Substitutions in a minibinder against a Eubacteriales endosialidase

An aspartate ringed by binder arginines marked the site modelled on this endosialidase from Eubacteriales, whose sequence here may represent a single domain. All structures and binding outcomes were computed rather than measured.

Target sequence: MAGQNEIISVDDKGALHFGNHDAVEKQKLEGFEIQGDLYKVKTHNQVTRLEKNGRLLYESVPGTTVGDFILTEDGVRFTVQGSAEDAQITLELDADQEFEVWANGVDLGSAKSNLAGKVNISVDFESGLQTIEIKKL

Starting 71-residue minibinder: METEAERRRRQERQERRLYRLLQRLAAWRDPGAEFEIELERIGDRTWDVVVRNLNDPDDVEVQQVVMVDSQ

Modelled complex:
């Protein structure tokens, strides 16, 4: 069984689960190791942030809770929920590439990452948990 | 099926929401700074975004944002 931590874990398929949008005080963990890579998470109701080997992978303002997070050469998929009406989410992917964005199985269109590899989405949680897929075109 | 009028109203709501979210994010990252935010819709749910920090001319973010509305 993968190590259990309240703010980050990995399952037997290698998917990450991280964040706690309900936390009032900042929660932080550094040095969470998965197959030689070191992860850092910071999370509470104002922000959720995940780094891998010092590089940003995910940031939301305000905080979110993220599940089934898988990042590959082709893009990223994850579930996300929060207590606020919406959140701005920044992902760092391959730079200067076009990605198609799906939410809950629906194609919402495309966005191009910038020169720093950032792709942004704004997600509302009126219907609860959202399933997001961002794939390289 | 969404009519053209309904799509325009949705896009106007999405643009207002995006502007508010970007202001919140900018204030979170640099409290006390002033920002200029430029938005241009380039697809059904995609905007070109430029955020300029008026207190730091080297701090300009250029990116694209997809608006994801829950149902």
């Amino acid at each position: 069984m993968a190590g259990q931590n309240e703010i980050i874990s990995v399952d037997d398929k290698g998917a990450l689960h991280f964040g706690n949008h309900d936390a009032v005080e900042k929660q932080k963990l550094e040095g969470f190791e998965i197959q030689g890579d070191l992860y850092k998470v910071k999370t509470h109701n104002q922000v959720t942030r995940l780094e891998k080997n010092g590089r940003l992978l995910y940031e939301s303002v305000p905080g979110t809770t993220v599940g089934d997070f898988i990042l590959t050469e082709d893009g990223v998929r994850f579930t996300v929920q929060g207590s606020a009406e919406d959140a701005q989410i920044t992902l760092e992917l391959d730079a200067d590439q076009e990605f198609e964005v799906w939410a809950n199985g629906v194609d919402l269109g495309s966005a191009k990452s910038n020169l720093a590899g950032k792709v942004n989405i704004s997600v509302d949680f009126e219907s609860g948990l959202q399933t997001i897929e961002i794939k390289k075109l | 099926m969404e009519t053209e009028a309904e799509r325009r109203r949705r896009q106007e709501r999405q643009e207002r929401r995006l502007y508010r979210l970007l202001q919140r994010l900018a204030a979170w990252r640099d409290p006390g700074a002033e920002f200029e935010i430029e938005l241009e819709r380039i697809g059904d749910r995609t905007w070109d975004v430029v955020v300029r920090n008026l207190n730091d001319p080297d701090d300009v973010e250029v990116q694209q944002v997809v608006m994801v509305d829950s149902q």

Below, target residues are labelled as such, and all others belong to the binder. In the starting model, R17, R20 and R24 of the binder's first helix formed salt bridges with that aspartate, target D86. The binder's third strand and the following loop paired with the backbone of target N120, S122 and D124. Each variant was made from, and compared with, the best design so far, called the reference.

(1) Against the starting design, Q63->M with V68->S likely won on binding. In the third strand, M63 still lay against target N120 but no longer hydrogen-bonded to it. Loop residue 68 traded packing against target L108 and V123, and backbone pairing with target D124, for hydroxyl hydrogen bonds to the backbone of target S122 and D124. Neither substitution was tested alone, and both were carried forward in the new reference.

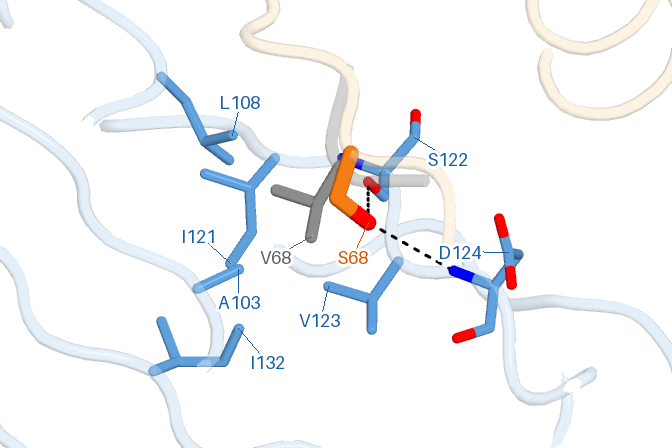
V68->S is shown with the old side chain gray, the new one orange and target residues, including L108, S122, V123 and D124, blue. These views use one predicted model apiece and draw its polar contacts as dashes; the text goes by what most predictions agree on, which may be fewer bonds.

(2) R20->E, R29->S and S68->D likely made a far poorer binder than the reference. The variant could not be placed reliably on the target, so its contacts were unknown. Previously, helix residue R20 had paired with target E85 and D86, and R29 with target E59. Removing arginines and adding carboxylates plausibly suited this acidic surface poorly.

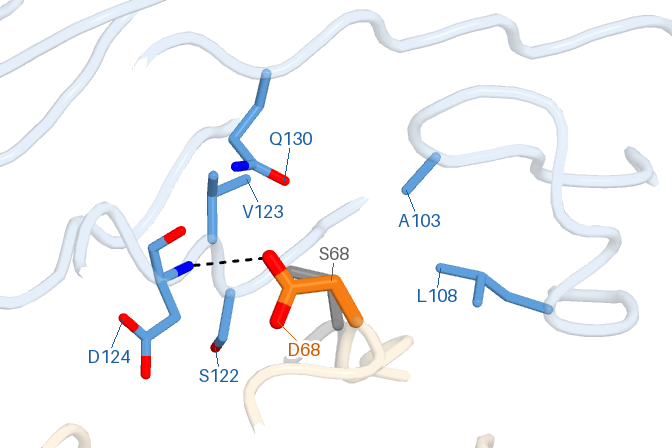
S68->D is shown with target L108, S122, V123 and D124.

(3) The binder carrying R17->L and R24->K was predicted to underperform the reference by a wide margin. In the helix, L17 still touched target D86 but could not keep the salt bridges to target D86 and D124. K24, although still positive, made no lasting contact where arginine had reached target P62 and D86.

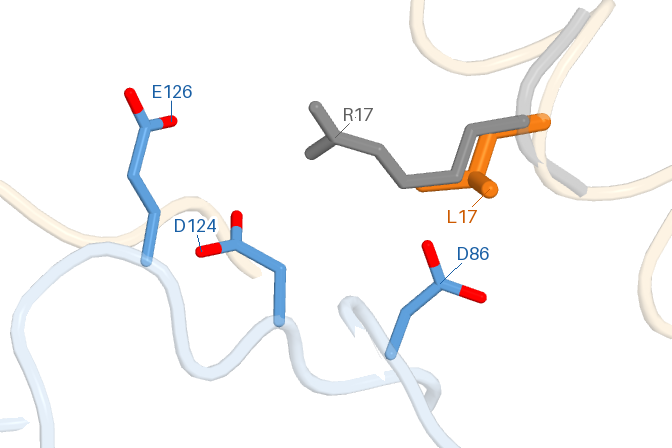
R17->L is shown with target D86, D124 and E126.

(4) For predicted binding, M67->F with S68->A was strongly detrimental. Strand residue F67 rested against target S122 as methionine had. A68 kept its backbone pairing but lacked the hydroxyl that had bonded to target S122 and D124, and R17 lost its salt bridge to target D124. These polar losses may have outweighed new helix packing against target Q88 and E59.

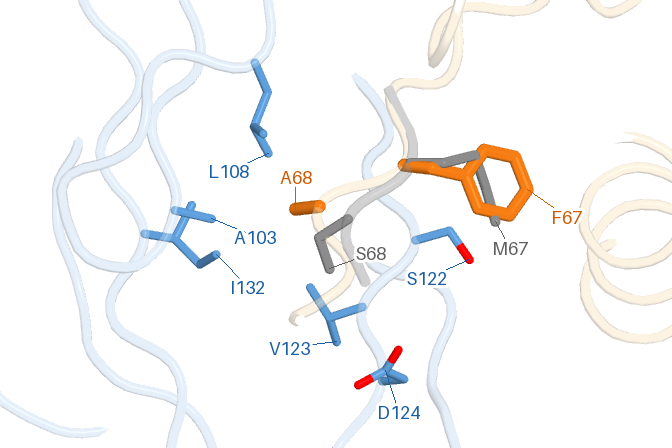
S68->A and M67->F are shown with target L108, S122, V123 and D124.

(5) The modelled complex suggested that L21->K with M63->L left binding about unchanged. Helix residue K21 gave up contact with target A87 but gained a salt bridge to target D86 and a hydrogen bond to target S122. R20 lost its own bridge to target D86, and L63 only grazed target N120, so gains and losses may have cancelled. The reference was retained.

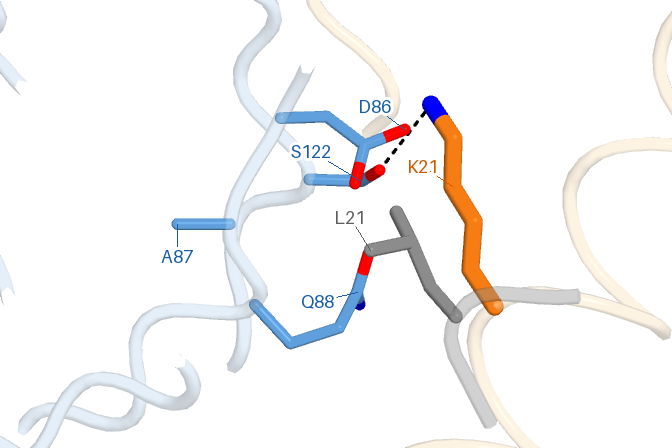
L21->K is shown with target D86, A87, Q88 and S122.

(6) Against the reference, V66->L with D69->K likely lost heavily on binding. L66 kept its strand pairing and spread onto target G109, S110 and A111, while loop residue K69 formed a salt bridge with target E126. However, R17 exchanged its bridge to target D124 for one to target E85. That shift, or the extra bulk at position 66, may have been costly.

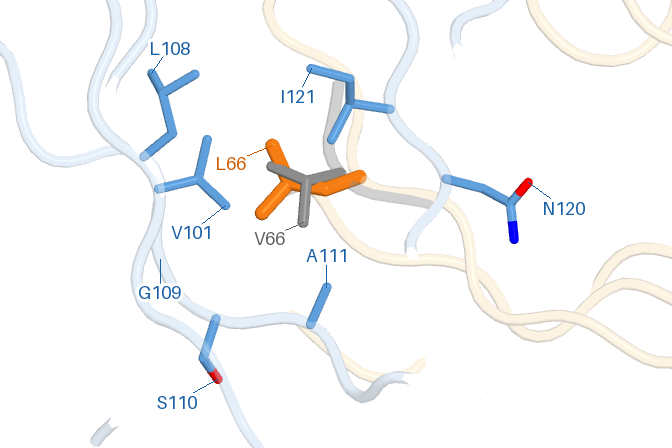
V66->L is shown with target V101, L108, G109, S110 and A111.

(7) V65->L and S68->G likely gave a poorer binder than the reference. In the strand, L65 met target N120 and I121 just as valine had. G68 paired with the backbone of target S122 and D124 but offered no side-chain hydrogen bonds, and it may have made this stretch of loop too flexible.

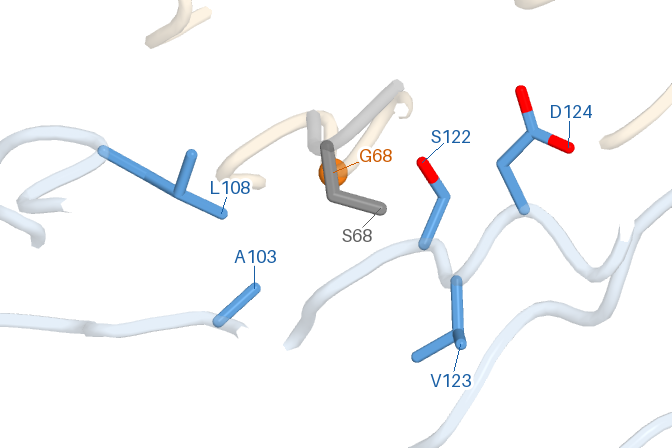
S68->G is shown with target L108, S122, V123 and D124.

(8) The binder carrying R17->E and R24->I was predicted to fall far short of the reference. E17 lost the salt bridges to target D86 and D124 and placed a negative charge near the former, which was presumably repulsive. I24 gave up target P62 and D86 and only brushed target V61.

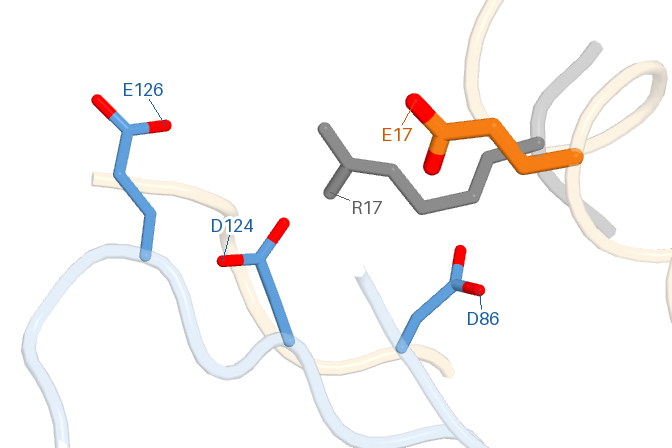
R17->E is shown with target D86, D124 and E126.

(9) For predicted binding, W28->H with S68->V was neutral, and neither was kept. In the helix, the smaller ring of H28 held target V47 and V61 but lost target Q46. V68 regained packing against target L108 and V123 and backbone pairing with target D124, which may have compensated for the missing hydroxyl.

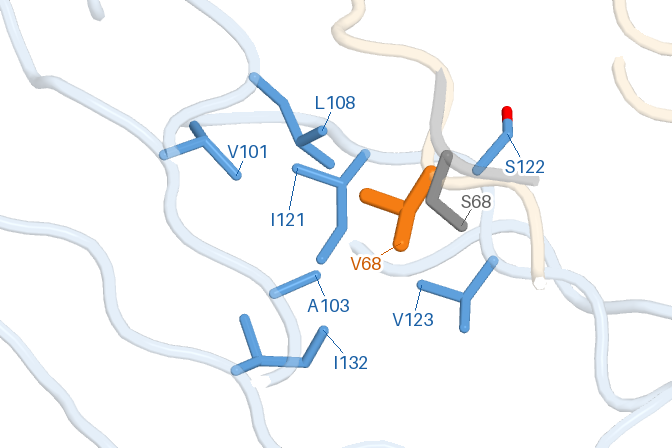
S68->V is shown with target L108, S122 and V123.

(10) The model suggested that L18->K with S68->T loosened binding. Helix residue 18 lost its marginal contact with target Q88. T68 kept serine's hydrogen bonds and added packing against target A103, L108, I121 and V123. Meanwhile, L21 lost contact with target D86 and A87, and L25 with target V61, so poorer seating of the helix may have outweighed the gains in the loop.

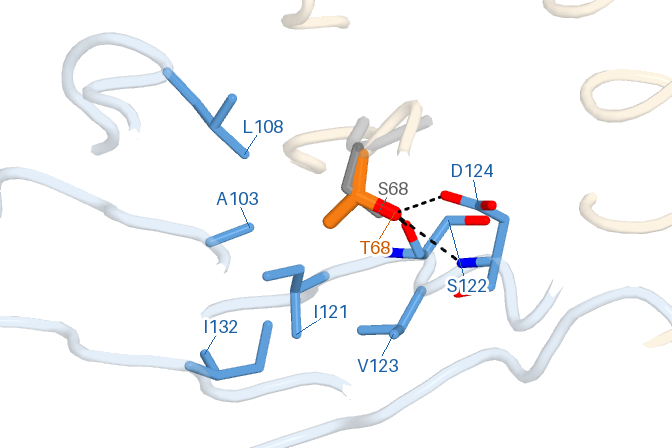
S68->T is shown with target A103, L108, I121, V123 and D124.

(11) Against the reference, W28->H, S68->V and Q71->N likely tied on binding and were not adopted. Positions 28 and 68 behaved as in variant 9, and neither amide at the terminal position 71 held a stable contact. The comparison with variant 9 indicated that Q71->N mattered little.

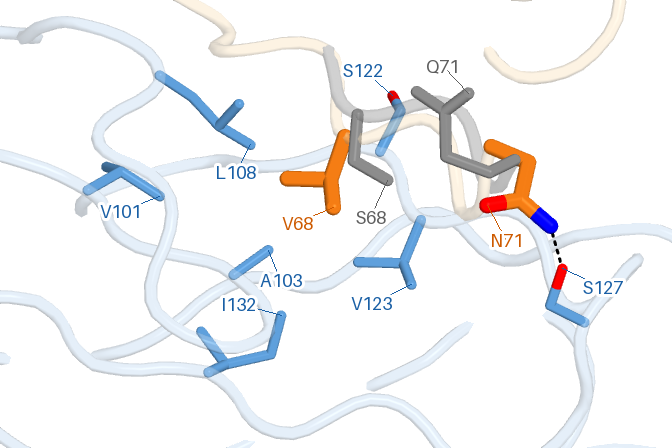
S68->V and Q71->N are shown with target L108, S122, V123 and S127.

(12) V65->F and M67->S likely produced a much poorer binder than the reference. F65 kept target N120 and I121 and also reached target Q88, whereas S67 only skimmed target S122, which methionine had covered. R20 lost its salt bridge to target D86. Either the bulky ring or the reduced packing along the strand could have contributed.

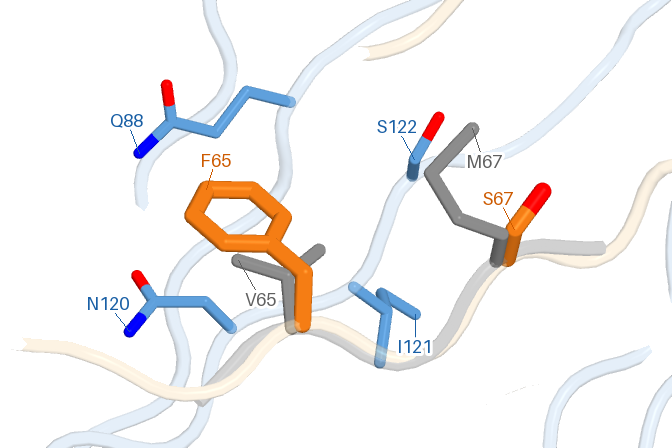
V65->F and M67->S are shown with target Q88, N120, I121 and S122.

(13) The binder carrying W28->Y and S70->N was predicted to match the reference, which stayed in place. Y28, like histidine, retained target V47 and V61 without target Q46. In the tail, N70 lost serine's hydrogen bonds to target D124 and S127, suggesting that these were dispensable.

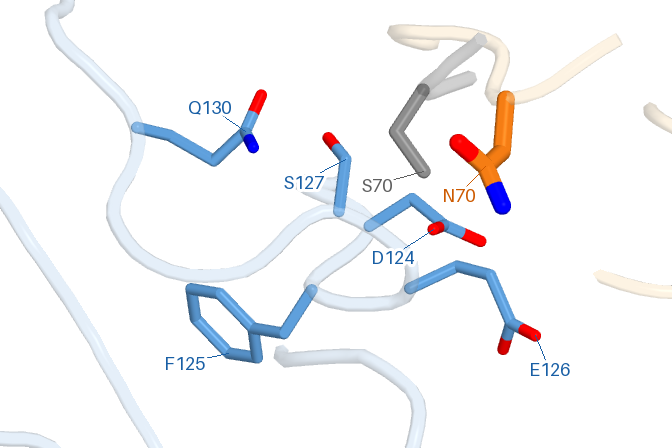
S70->N is shown with target D124, E126 and S127.

(14) For predicted binding, R45->P with D69->P was severely detrimental. Both loop prolines lay against target L108, as R45 had. S70 lost a hydrogen bond to target D124, and R17 lost packing against target D86 and D124. These modest changes did not explain so large a drop, although proline's restricted backbone may have strained either loop.

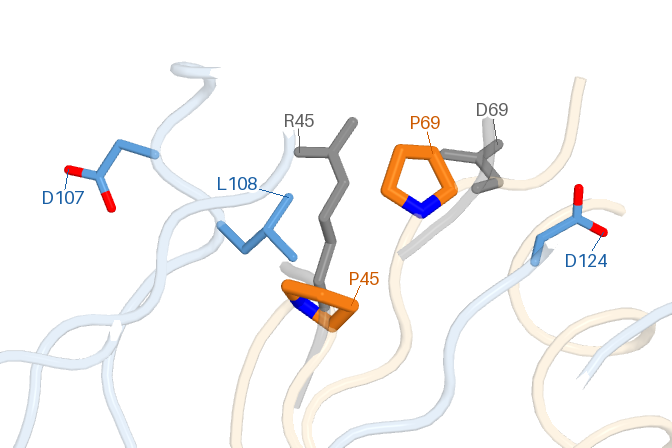
R45->P and D69->P are shown with target D107, L108 and D124.

(15) The modelled complex suggested that R24->Q, D58->R and D69->G together tightened binding. Q24 surrendered the salt bridge and hydrogen bond to target D86, loop residue 58 made no persistent contact before or after, and G69 only grazed target D124, as aspartate had. The contacts did not account for the gain, though a less negative binder may have suited the acidic site. All three substitutions were carried forward in the new reference.

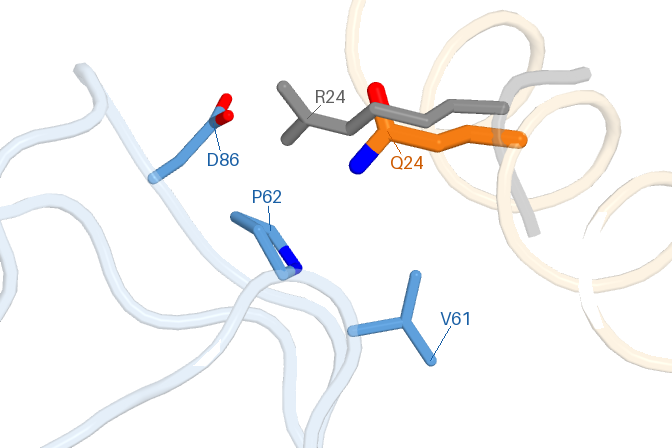
R24->Q is shown with target V61, P62 and D86.

(16) Against the new reference, W28->F with S68->V likely tied on binding and was not retained. F28 kept target V47 and V61 but lost target Q46. V68 replaced the hydroxyl bonds with nonpolar contacts to target L108, I121, V123 and I132, again an apparently even exchange.

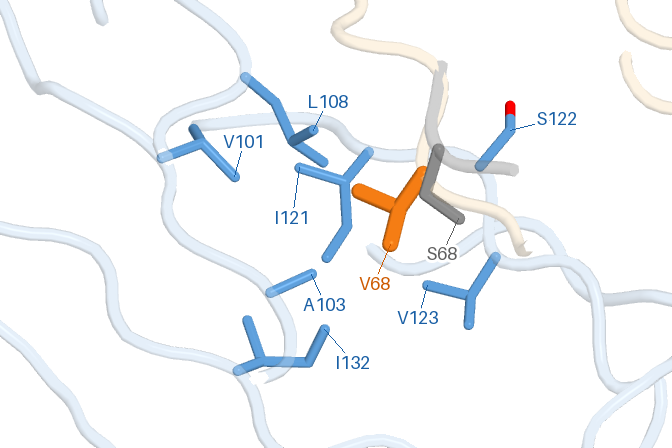
S68->V is shown with target L108, I121, V123 and I132.

(17) R29->E, V66->T and G69->A likely made a far weaker binder than the reference. E29 turned the helix's salt bridge with target E59 into a close approach of like charges. T66 preserved valine's contacts but brought a hydroxyl to the nonpolar target V101 and L108, while A69 made only glancing contacts. Repulsion and burial of a polar group were both plausible causes.

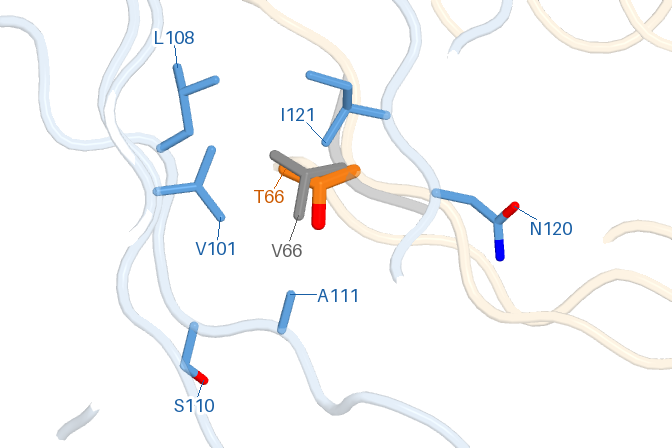
V66->T is shown with target V101, L108 and N120.

(18) The binder carrying V65->Q and S70->N was predicted to perform on a par with the reference, and neither substitution was kept. Q65 lost packing against target I121 but hydrogen-bonded to target Q88 and N120, perhaps an equal trade at this partly polar spot. N70, like the serine in this reference, scarcely engaged the target.

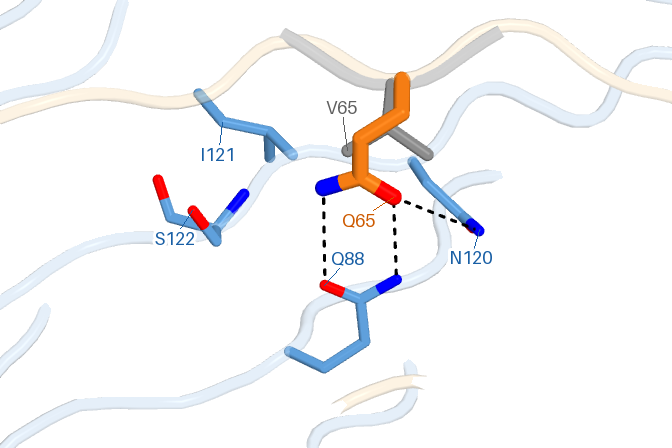
V65->Q is shown with target Q88, N120 and I121.

The best design overall was variant 15, which carried R24->Q, D58->R, Q63->M, V68->S and D69->G. It was predicted to bind better than the starting design, and its interface was modelled with confidence.

Final sequence: METEAERRRRQERQERRLYRLLQQLAAWRDPGAEFEIELERIGDRTWDVVVRNLNDPRDVEVMQVVMSGSQ

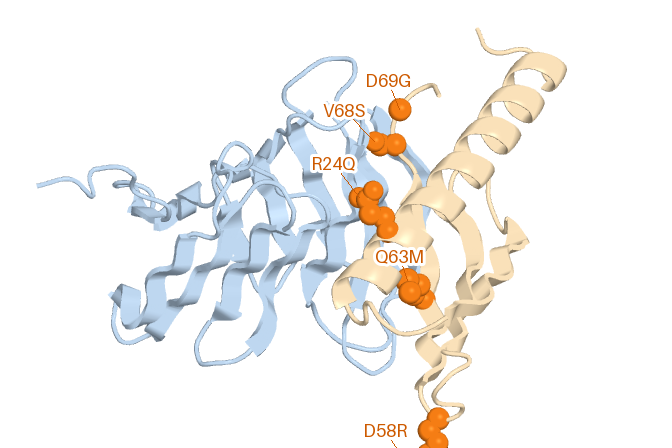
The whole final complex is shown with the target pale blue, the binder pale orange and side chains that differ from the start as orange spheres.

Overall, the predictions favored a helix presenting positive side chains to the target's acids: R17 to target D86 and D124, R20 to target D86, and R29 to target E59. Every variant that replaced one of these arginines fared far worse, although always alongside other substitutions, whereas R24 could be given up. Nonpolar L25 covered target V61, and position 28 accepted each aromatic ring tried against target V47 and V61.

The predictions also favored backbone pairing with target N120 and S122, with valine at 66 against target V101 and L108, methionine at 67, and serine or valine at 68. Position 65 accommodated valine or glutamine, and positions 70 and 71 tolerated asparagine. The features to avoid, as inferred from combined substitutions, were carboxylates facing the acidic site, prolines in the contacting loops, larger hydrophobic residues at 65 or 66, a polar residue at 66, and alanine, glycine, threonine or aspartate at 68.